Designing a minibinder against thioredoxin

The target was thioredoxin from Bacillota, a small protein of the family that reduces disulfide bonds.

Target sequence: MKGVTTKTFDKEITSYRASVVRFWAPWCMPCKQLAGVISRVLPDLESRYRGQINFLQVNVDEEGELAQKFGIMTLPTVIGFSGANPIERFTGRTEDEFVKWVHRVAQRAGIAD

Starting binder, 63 residues: SLLKEYEPQMVKMQEWFKRQKRIMMKKNGNDPAVKAELDGLWDQMVADQEAIRAEIAEAERAA

In silico complex, binder last:
């Protein structure tokens, strides 16, 4: 996933029809577990949605303003965006759940099969 | 141990949550409905942390 900052976030989020943004911190053990889950399926998802979905991550220790903007209370938090509009948060734990959720975000963002 | 590694992270998450709650309450004028929602999220977070702690402790006893 591509790292973004408060400075680069708006450009990155508006560059694609949809985006998946993971909020994390280095001290967060569940964040590391979810990163592992995502990393195993991310190459296939990036290939399938090339040019349509941007996969981004935000370190909340460095980007507190972004965490406040989206009301991030717990970590990890993963938010699906349609353009700049947050539409859905991921609440699962597994590879299959994440893949299905990304497909739903794509559908809600108007990305054709 | 995994438990000794996990417990400081539980504390760090709780402190982070408290900071975010303080910010959110200020921005929302100490609205009681917002407070109730954030208190509910806190309770769920603590319950999840205790469940993970219990799982780690059980795994370490079984090992």
């Amino acid at each position: 996933m591509k790292g973004v900052t408060t400075k680069t976030f708006d450009k990155e989020i508006t560059s694609y029809r949809a985006s998946v943004v993971r909020f994390w911190a280095p001290w967060c053990m569940p964040c590391k577990q979810l990163a592992g889950v995502i990393s195993r399926v991310l190459p296939d998802l990036e290939s399938r949605y090339r040019g349509q979905i941007n996969f981004l991550q935000v370190n909340v220790d460095e980007e507190g303003e972004l965490a406040q903007k989206f009301g991030i209370m717990t970590l990890p938090t993963v938010i699906g965006f349609s353009g700049a509009n947050p539409i859905e948060r991921f609440t699962g734990r597994t590879e299959d759940e994440f893949v299905k959720w990304v497909h739903r975000v794509a559908q809600r963002a108007g990305i054709a099969d | 141990s995994l438990l000794k590694e996990y417990e400081p992270q539980m504390v760090k998450m709780q402190e982070w949550f408290k900071r975010q709650k303080r910010i959110m309450m200020k921005k929302n004028g100490n609205d009681p409905a917002v407070k109730a929602e954030l208190d509910g999220l806190w309770d769920q977070m603590v319950a999840d942390q205790e469940a993970i702690r219990a799982e780690i402790a059980e795994a370490e006893r079984a090992a």

The site combined a largely hydrophobic patch, formed by target W27, M29, V60 and the I72 to L75 loop, with a helical edge around A67 and Q68. The binder's first helix lay across it, with W16 and F17 on the patch, while L38 and M45 reached in from the second helix. All structures here were computed, so every effect on binding is a prediction, not a measurement.

The first variant changed W to F at position 16, and the modelled interface improved. The smaller ring kept tryptophan's contacts with target W27, V60, I72, M73 and L75 and added T74. Binder Q20 also gained a hydrogen bond to the target's I72 backbone, perhaps because the helix could settle more snugly. This became the current lead.

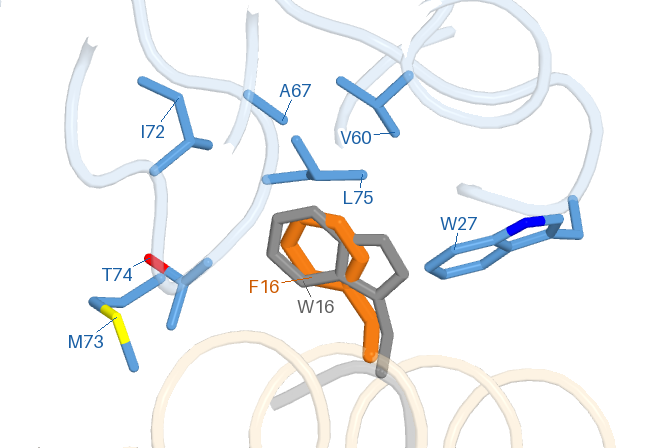
W to F at position 16 near target W27, V60 and I72 to L75, with the old side chain gray, the new one orange and target residues blue. Throughout, dashed lines are the polar contacts of just the one model drawn; the text counts only contacts that most of the models share.

With K to R at position 21, the modelled interface stayed about the same. Either positive side chain only grazed target M73, and the lead kept its lysine.

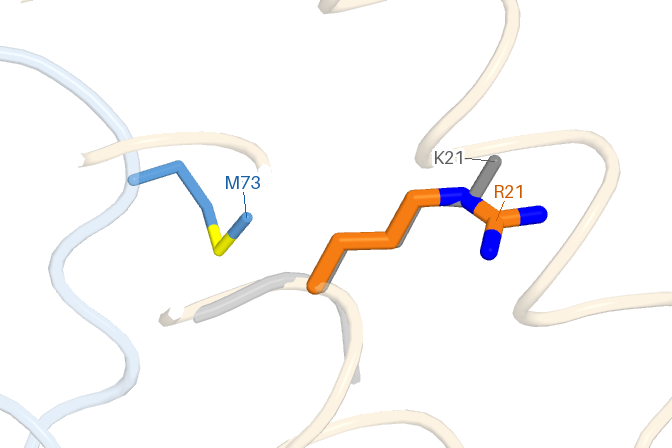
K to R at position 21, beside target M73.

Changing M to Q at position 13 left the modelled interface much as it was. Glutamine still lay against target W27 and L75, trading contact with T74 for a hydrogen bond to the L75 backbone. The exchange apparently broke even and was not kept.

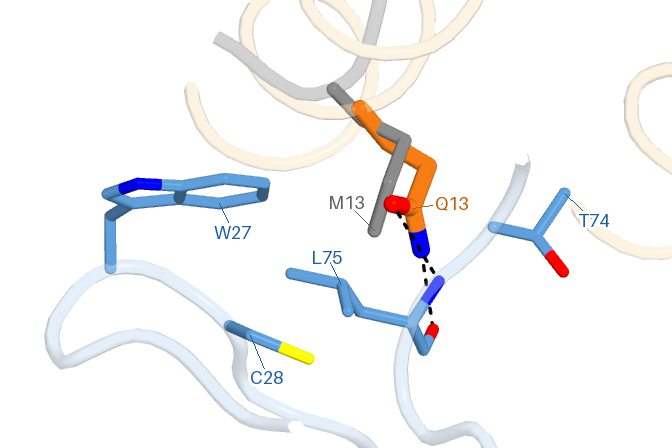
M to Q at position 13, near target W27, T74 and L75.

Next came M to A at position 13, F to W at 16 and K to F at 21, and the modelled interface deteriorated. Alanine reached only target W27, the tryptophan missed I72, T74 and L75, and binder Q20 lost its bond to I72. F21 merely brushed M73. The loosened hold on the loop was a likely cause, and the lead stood.

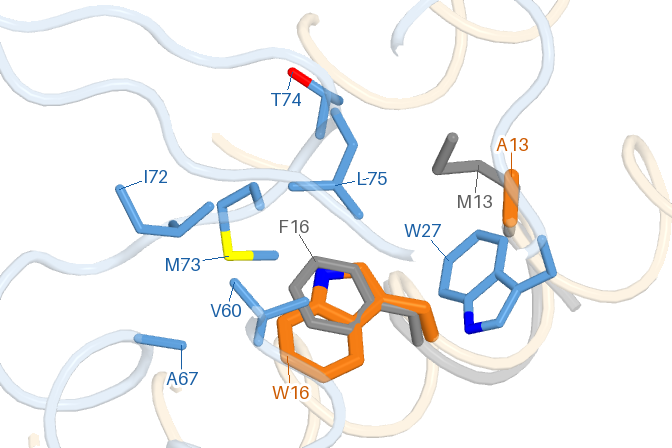
F to W at position 16 and M to A at 13, near target W27, V60 and I72 to L75.

The modelled interface also deteriorated with M to E at position 13, F to Y at 16 and D to K at 39. Tyrosine hydrogen-bonded to the target's I72 backbone while binder Q20 stopped doing so, and neither position 13 nor 16 reached T74 or L75 any longer. Position 39 stayed clear of the target. A new polar bond seemed poor payment for lost packing.

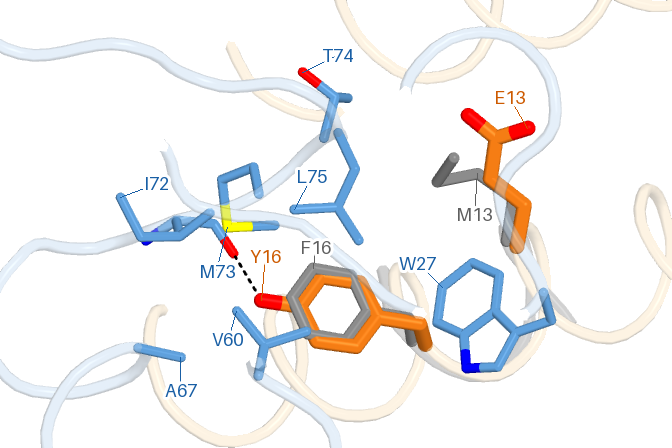
F to Y at position 16 and M to E at 13, near target W27, V60 and I72 to L75.

Pairing M to A at position 13 with M to Q at 24 improved the modelled interface. Alanine again touched only target W27, this time with F16 in place. Where M24 had rested on target G71, glutamine hydrogen-bonded to the Q68 backbone, plausibly a better match for that polar edge. Neither change was tested alone, and both entered the current lead.

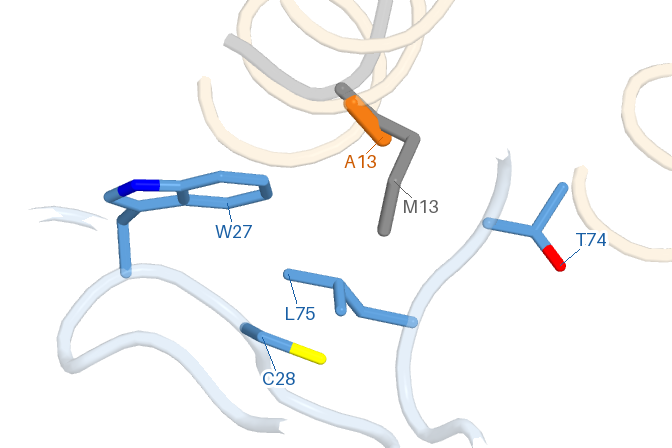
M to A at position 13, near target W27, T74 and L75.

A variant with Q to M at position 24 and I to H at 52 saw the modelled interface deteriorate. Methionine gave up the bond to target Q68 and only skimmed G71 and M73, while histidine lost a faint contact with P30. This supported a role for Q24 without isolating it, and both changes were dropped.

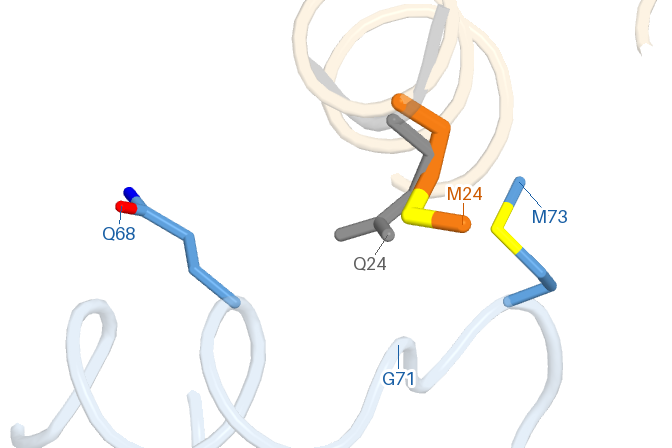
Q to M at position 24, near target Q68, G71 and M73.

After F to L at position 16 and F to E at 17, the modelled interface deteriorated sharply. The binder adopted a different pose, in which neither position held steady contact with the target. Removing both rings and putting a charge against target M73 and T74 probably dismantled the hydrophobic anchor.

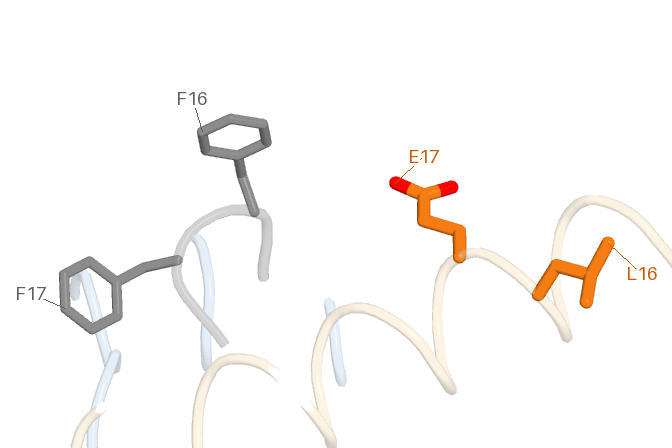
F to L at position 16 and F to E at 17, with the old binder laid onto the new pose and no target residue close enough to draw.

The following variant combined P to A at position 8, K to E at 35 and D to E at 48, and the modelled interface improved. None of these positions steadily touched the target, and binder Q9 even lost contact with target W27, so contacts did not explain the gain. Alanine and glutamate generally suit helices better than proline and aspartate, which may have steadied the fold. All three joined the current lead.

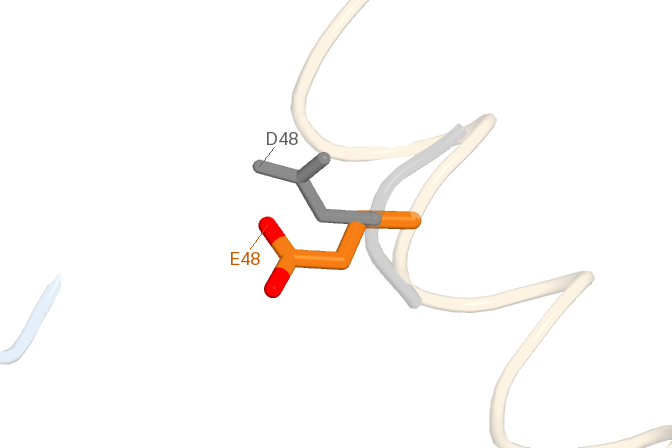
D to E at position 48, with no target residue close enough to draw.

Combining F to L at position 16, F to W at 17 and M to F at 45 brought a large deterioration in the modelled interface. Leucine retained only target L75 from the ring's broad footprint, and W17 kept M73 but lost T74. F45 still met T74. Extra aromatic bulk nearby apparently could not replace F16.

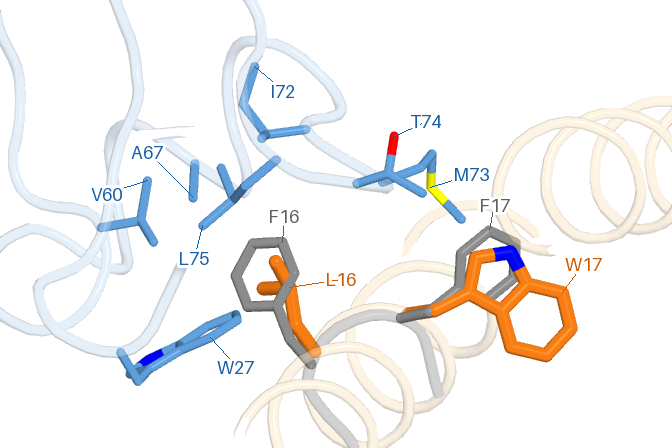
F to L at position 16 and F to W at 17, near target W27, V60 and I72 to L75.

With Q to E at position 9, A to E at 13 and Q to M at 20, the modelled interface deteriorated severely. E9 formed a salt bridge with target K32 but lost the hydrogen bond to the M29 backbone, and E13 put a charge beside W27. Methionine fitted against A67, Q68 and M73, yet could not make Q20's backbone bonds to A67 and I72. Those lost bonds may have outweighed the new ion pair.

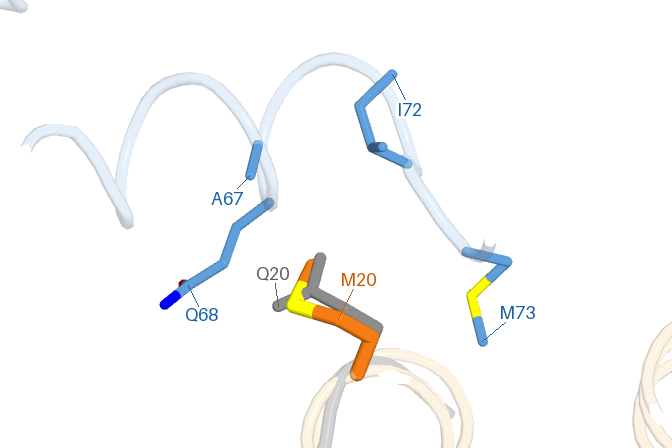
Q to M at position 20, near target A67, Q68, I72 and M73.

Changing F to L at position 17 and M to R at 45 made the modelled interface deteriorate greatly. No reliable pose emerged, so the new contacts could not be read. Both original residues had pressed on target T74, and F17 on M73 too, suggesting that this spot needed their nonpolar cover.

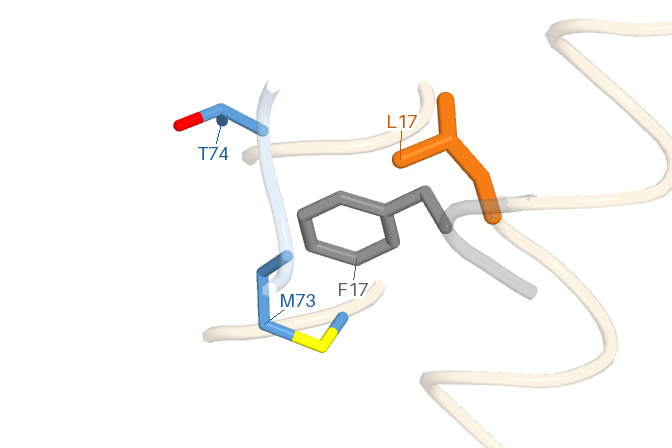
F to L at position 17, with target M73 and T74.

On its own, K to R at position 27 left the modelled interface essentially unchanged. Lysine had hydrogen-bonded to the target's Q68 backbone, whereas arginine only grazed Q68 and K69. That bond seemed dispensable, though the lead retained lysine.

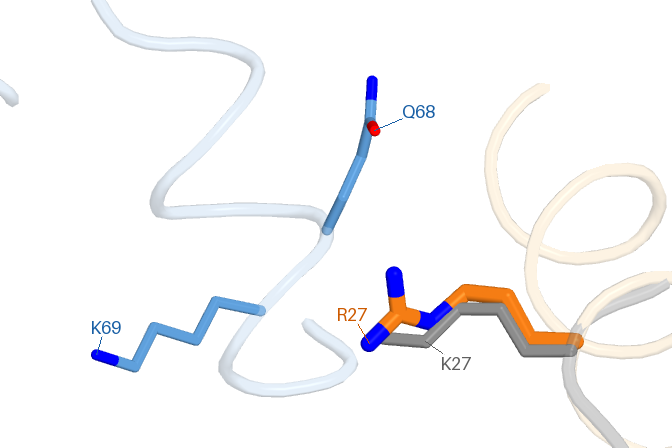
K to R at position 27, near target Q68 and K69.

The modelled interface deteriorated steeply with E to K at position 15, F to W at 16 and Q to M at 24. Position 15 made no steady contact, and tryptophan touched the same target residues as phenylalanine. However, M24 lacked the backbone bond to target Q68, and binder Q20 lost its bond to A67. Undoing earlier changes had probably weakened the hold on that edge.

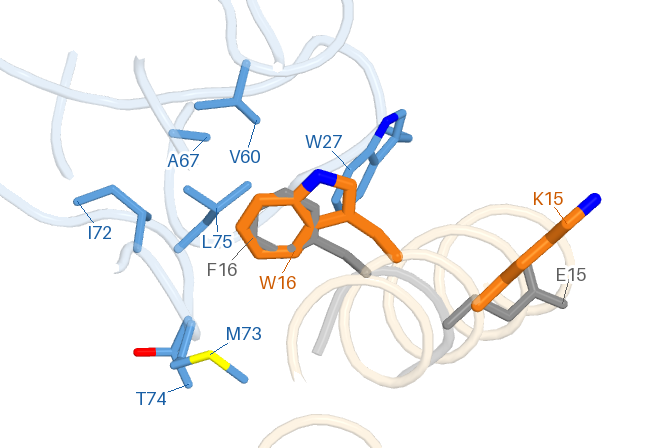
F to W at position 16 and E to K at 15, near target W27, V60, A67 and I72 to L75.

Another variant carried E to Y at position 5, K to R at 27 and L to Q at 38, and the modelled interface deteriorated markedly. Contacts offered little explanation, since R27 engaged target Q68 more fully, Y5 only brushed K32, and Q38 still met M73. Arginine alone had been neutral, so suspicion fell on the other changes, perhaps the polar glutamine against methionine.

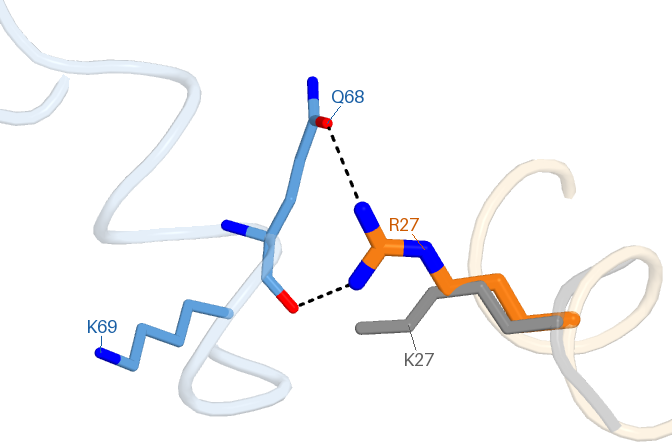
K to R at position 27, with target Q68 and K69.

Trimming I to V at position 23 made no real difference to the modelled interface. Both side chains rested on target Q68, so the extra carbon seemed unimportant. Isoleucine stayed.

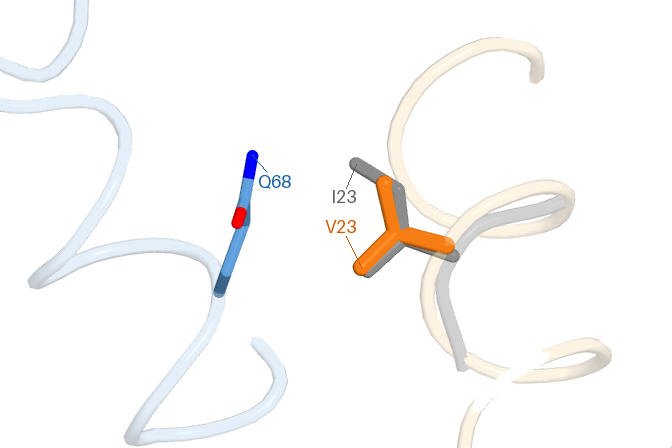
I to V at position 23, beside target Q68.

For E to S at position 5 with F to P at 17, the deterioration of the modelled interface was large. The binder could not be placed with confidence. E5 had hardly touched target M29, making proline the likelier cause, as it removed the ring from M73 and T74 and tends to kink helices.

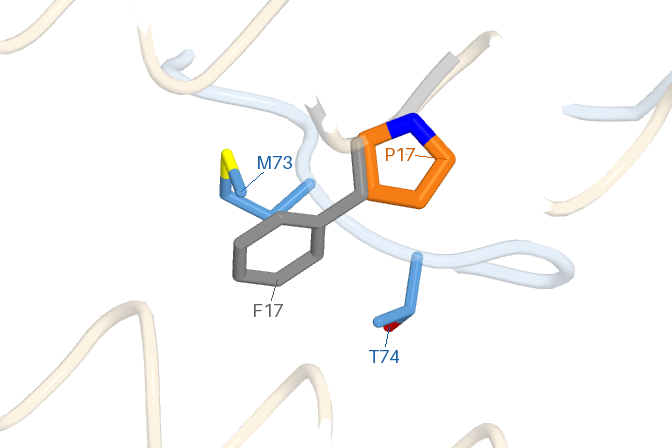
F to P at position 17, with target M73 and T74.

With K to G at position 27 and L to V at 38, the modelled interface deteriorated. Glycine made no steady contact, binder Q24 also lost its bond to the target's Q68 backbone, and valine scarcely reached M73. A floppier helix and thinner packing could both have contributed, and the lead stood.

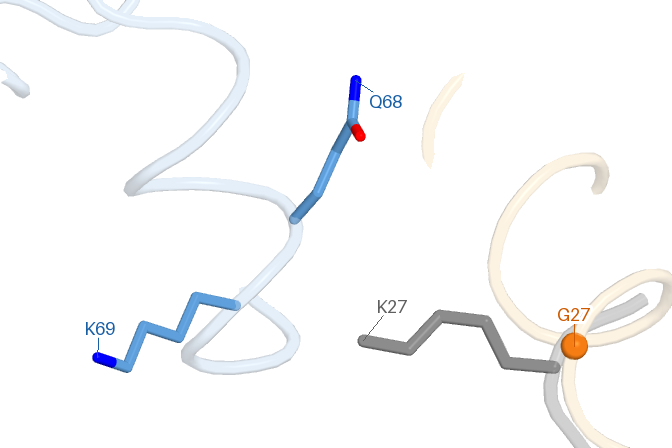
K to G at position 27, near target Q68 and K69.

The best design overall was thus the lead carrying A8, A13, F16, Q24, E35 and E48. Its modelled interface was confidently predicted and greatly improved over the start.

Final sequence: SLLKEYEAQMVKAQEFFKRQKRIQMKKNGNDPAVEAELDGLWDQMVAEQEAIRAEIAEAERAA

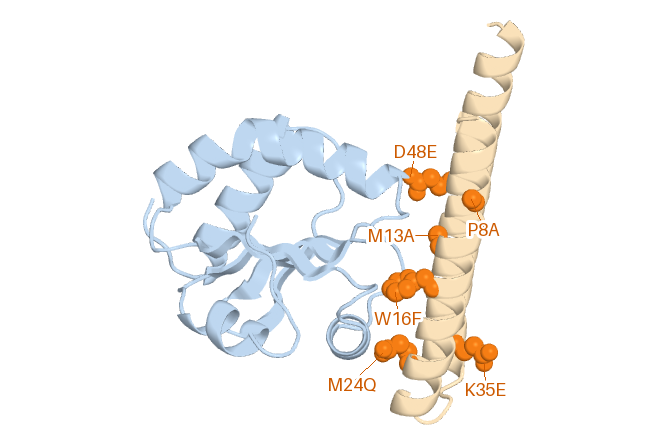
The final complex, with the target pale blue, the binder pale orange and side chains that differ from the start as orange spheres.

For this target, the predictions favored a hydrophobic centre bordered by hydrogen bonds to the target's backbone. Phenylalanine suited binder position 16, spanning target W27, V60, I72, M73 and L75. F17 covered M73 and T74, backed by nonpolar L38 and M45. Around them, glutamine was favored at position 9 for target M29, at 20 for A67 and I72, and at 24 for Q68. Position 13 could be small, and positions 21, 23 and 27 tolerated conservative swaps.

Much of this evidence came from combined changes, so single causes remained uncertain. With that caution, the predictions favored helix-friendly residues and argued against replacing either central phenylalanine, putting charge on the hydrophobic patch, or trading the bordering glutamines' backbone bonds for packing or a salt bridge.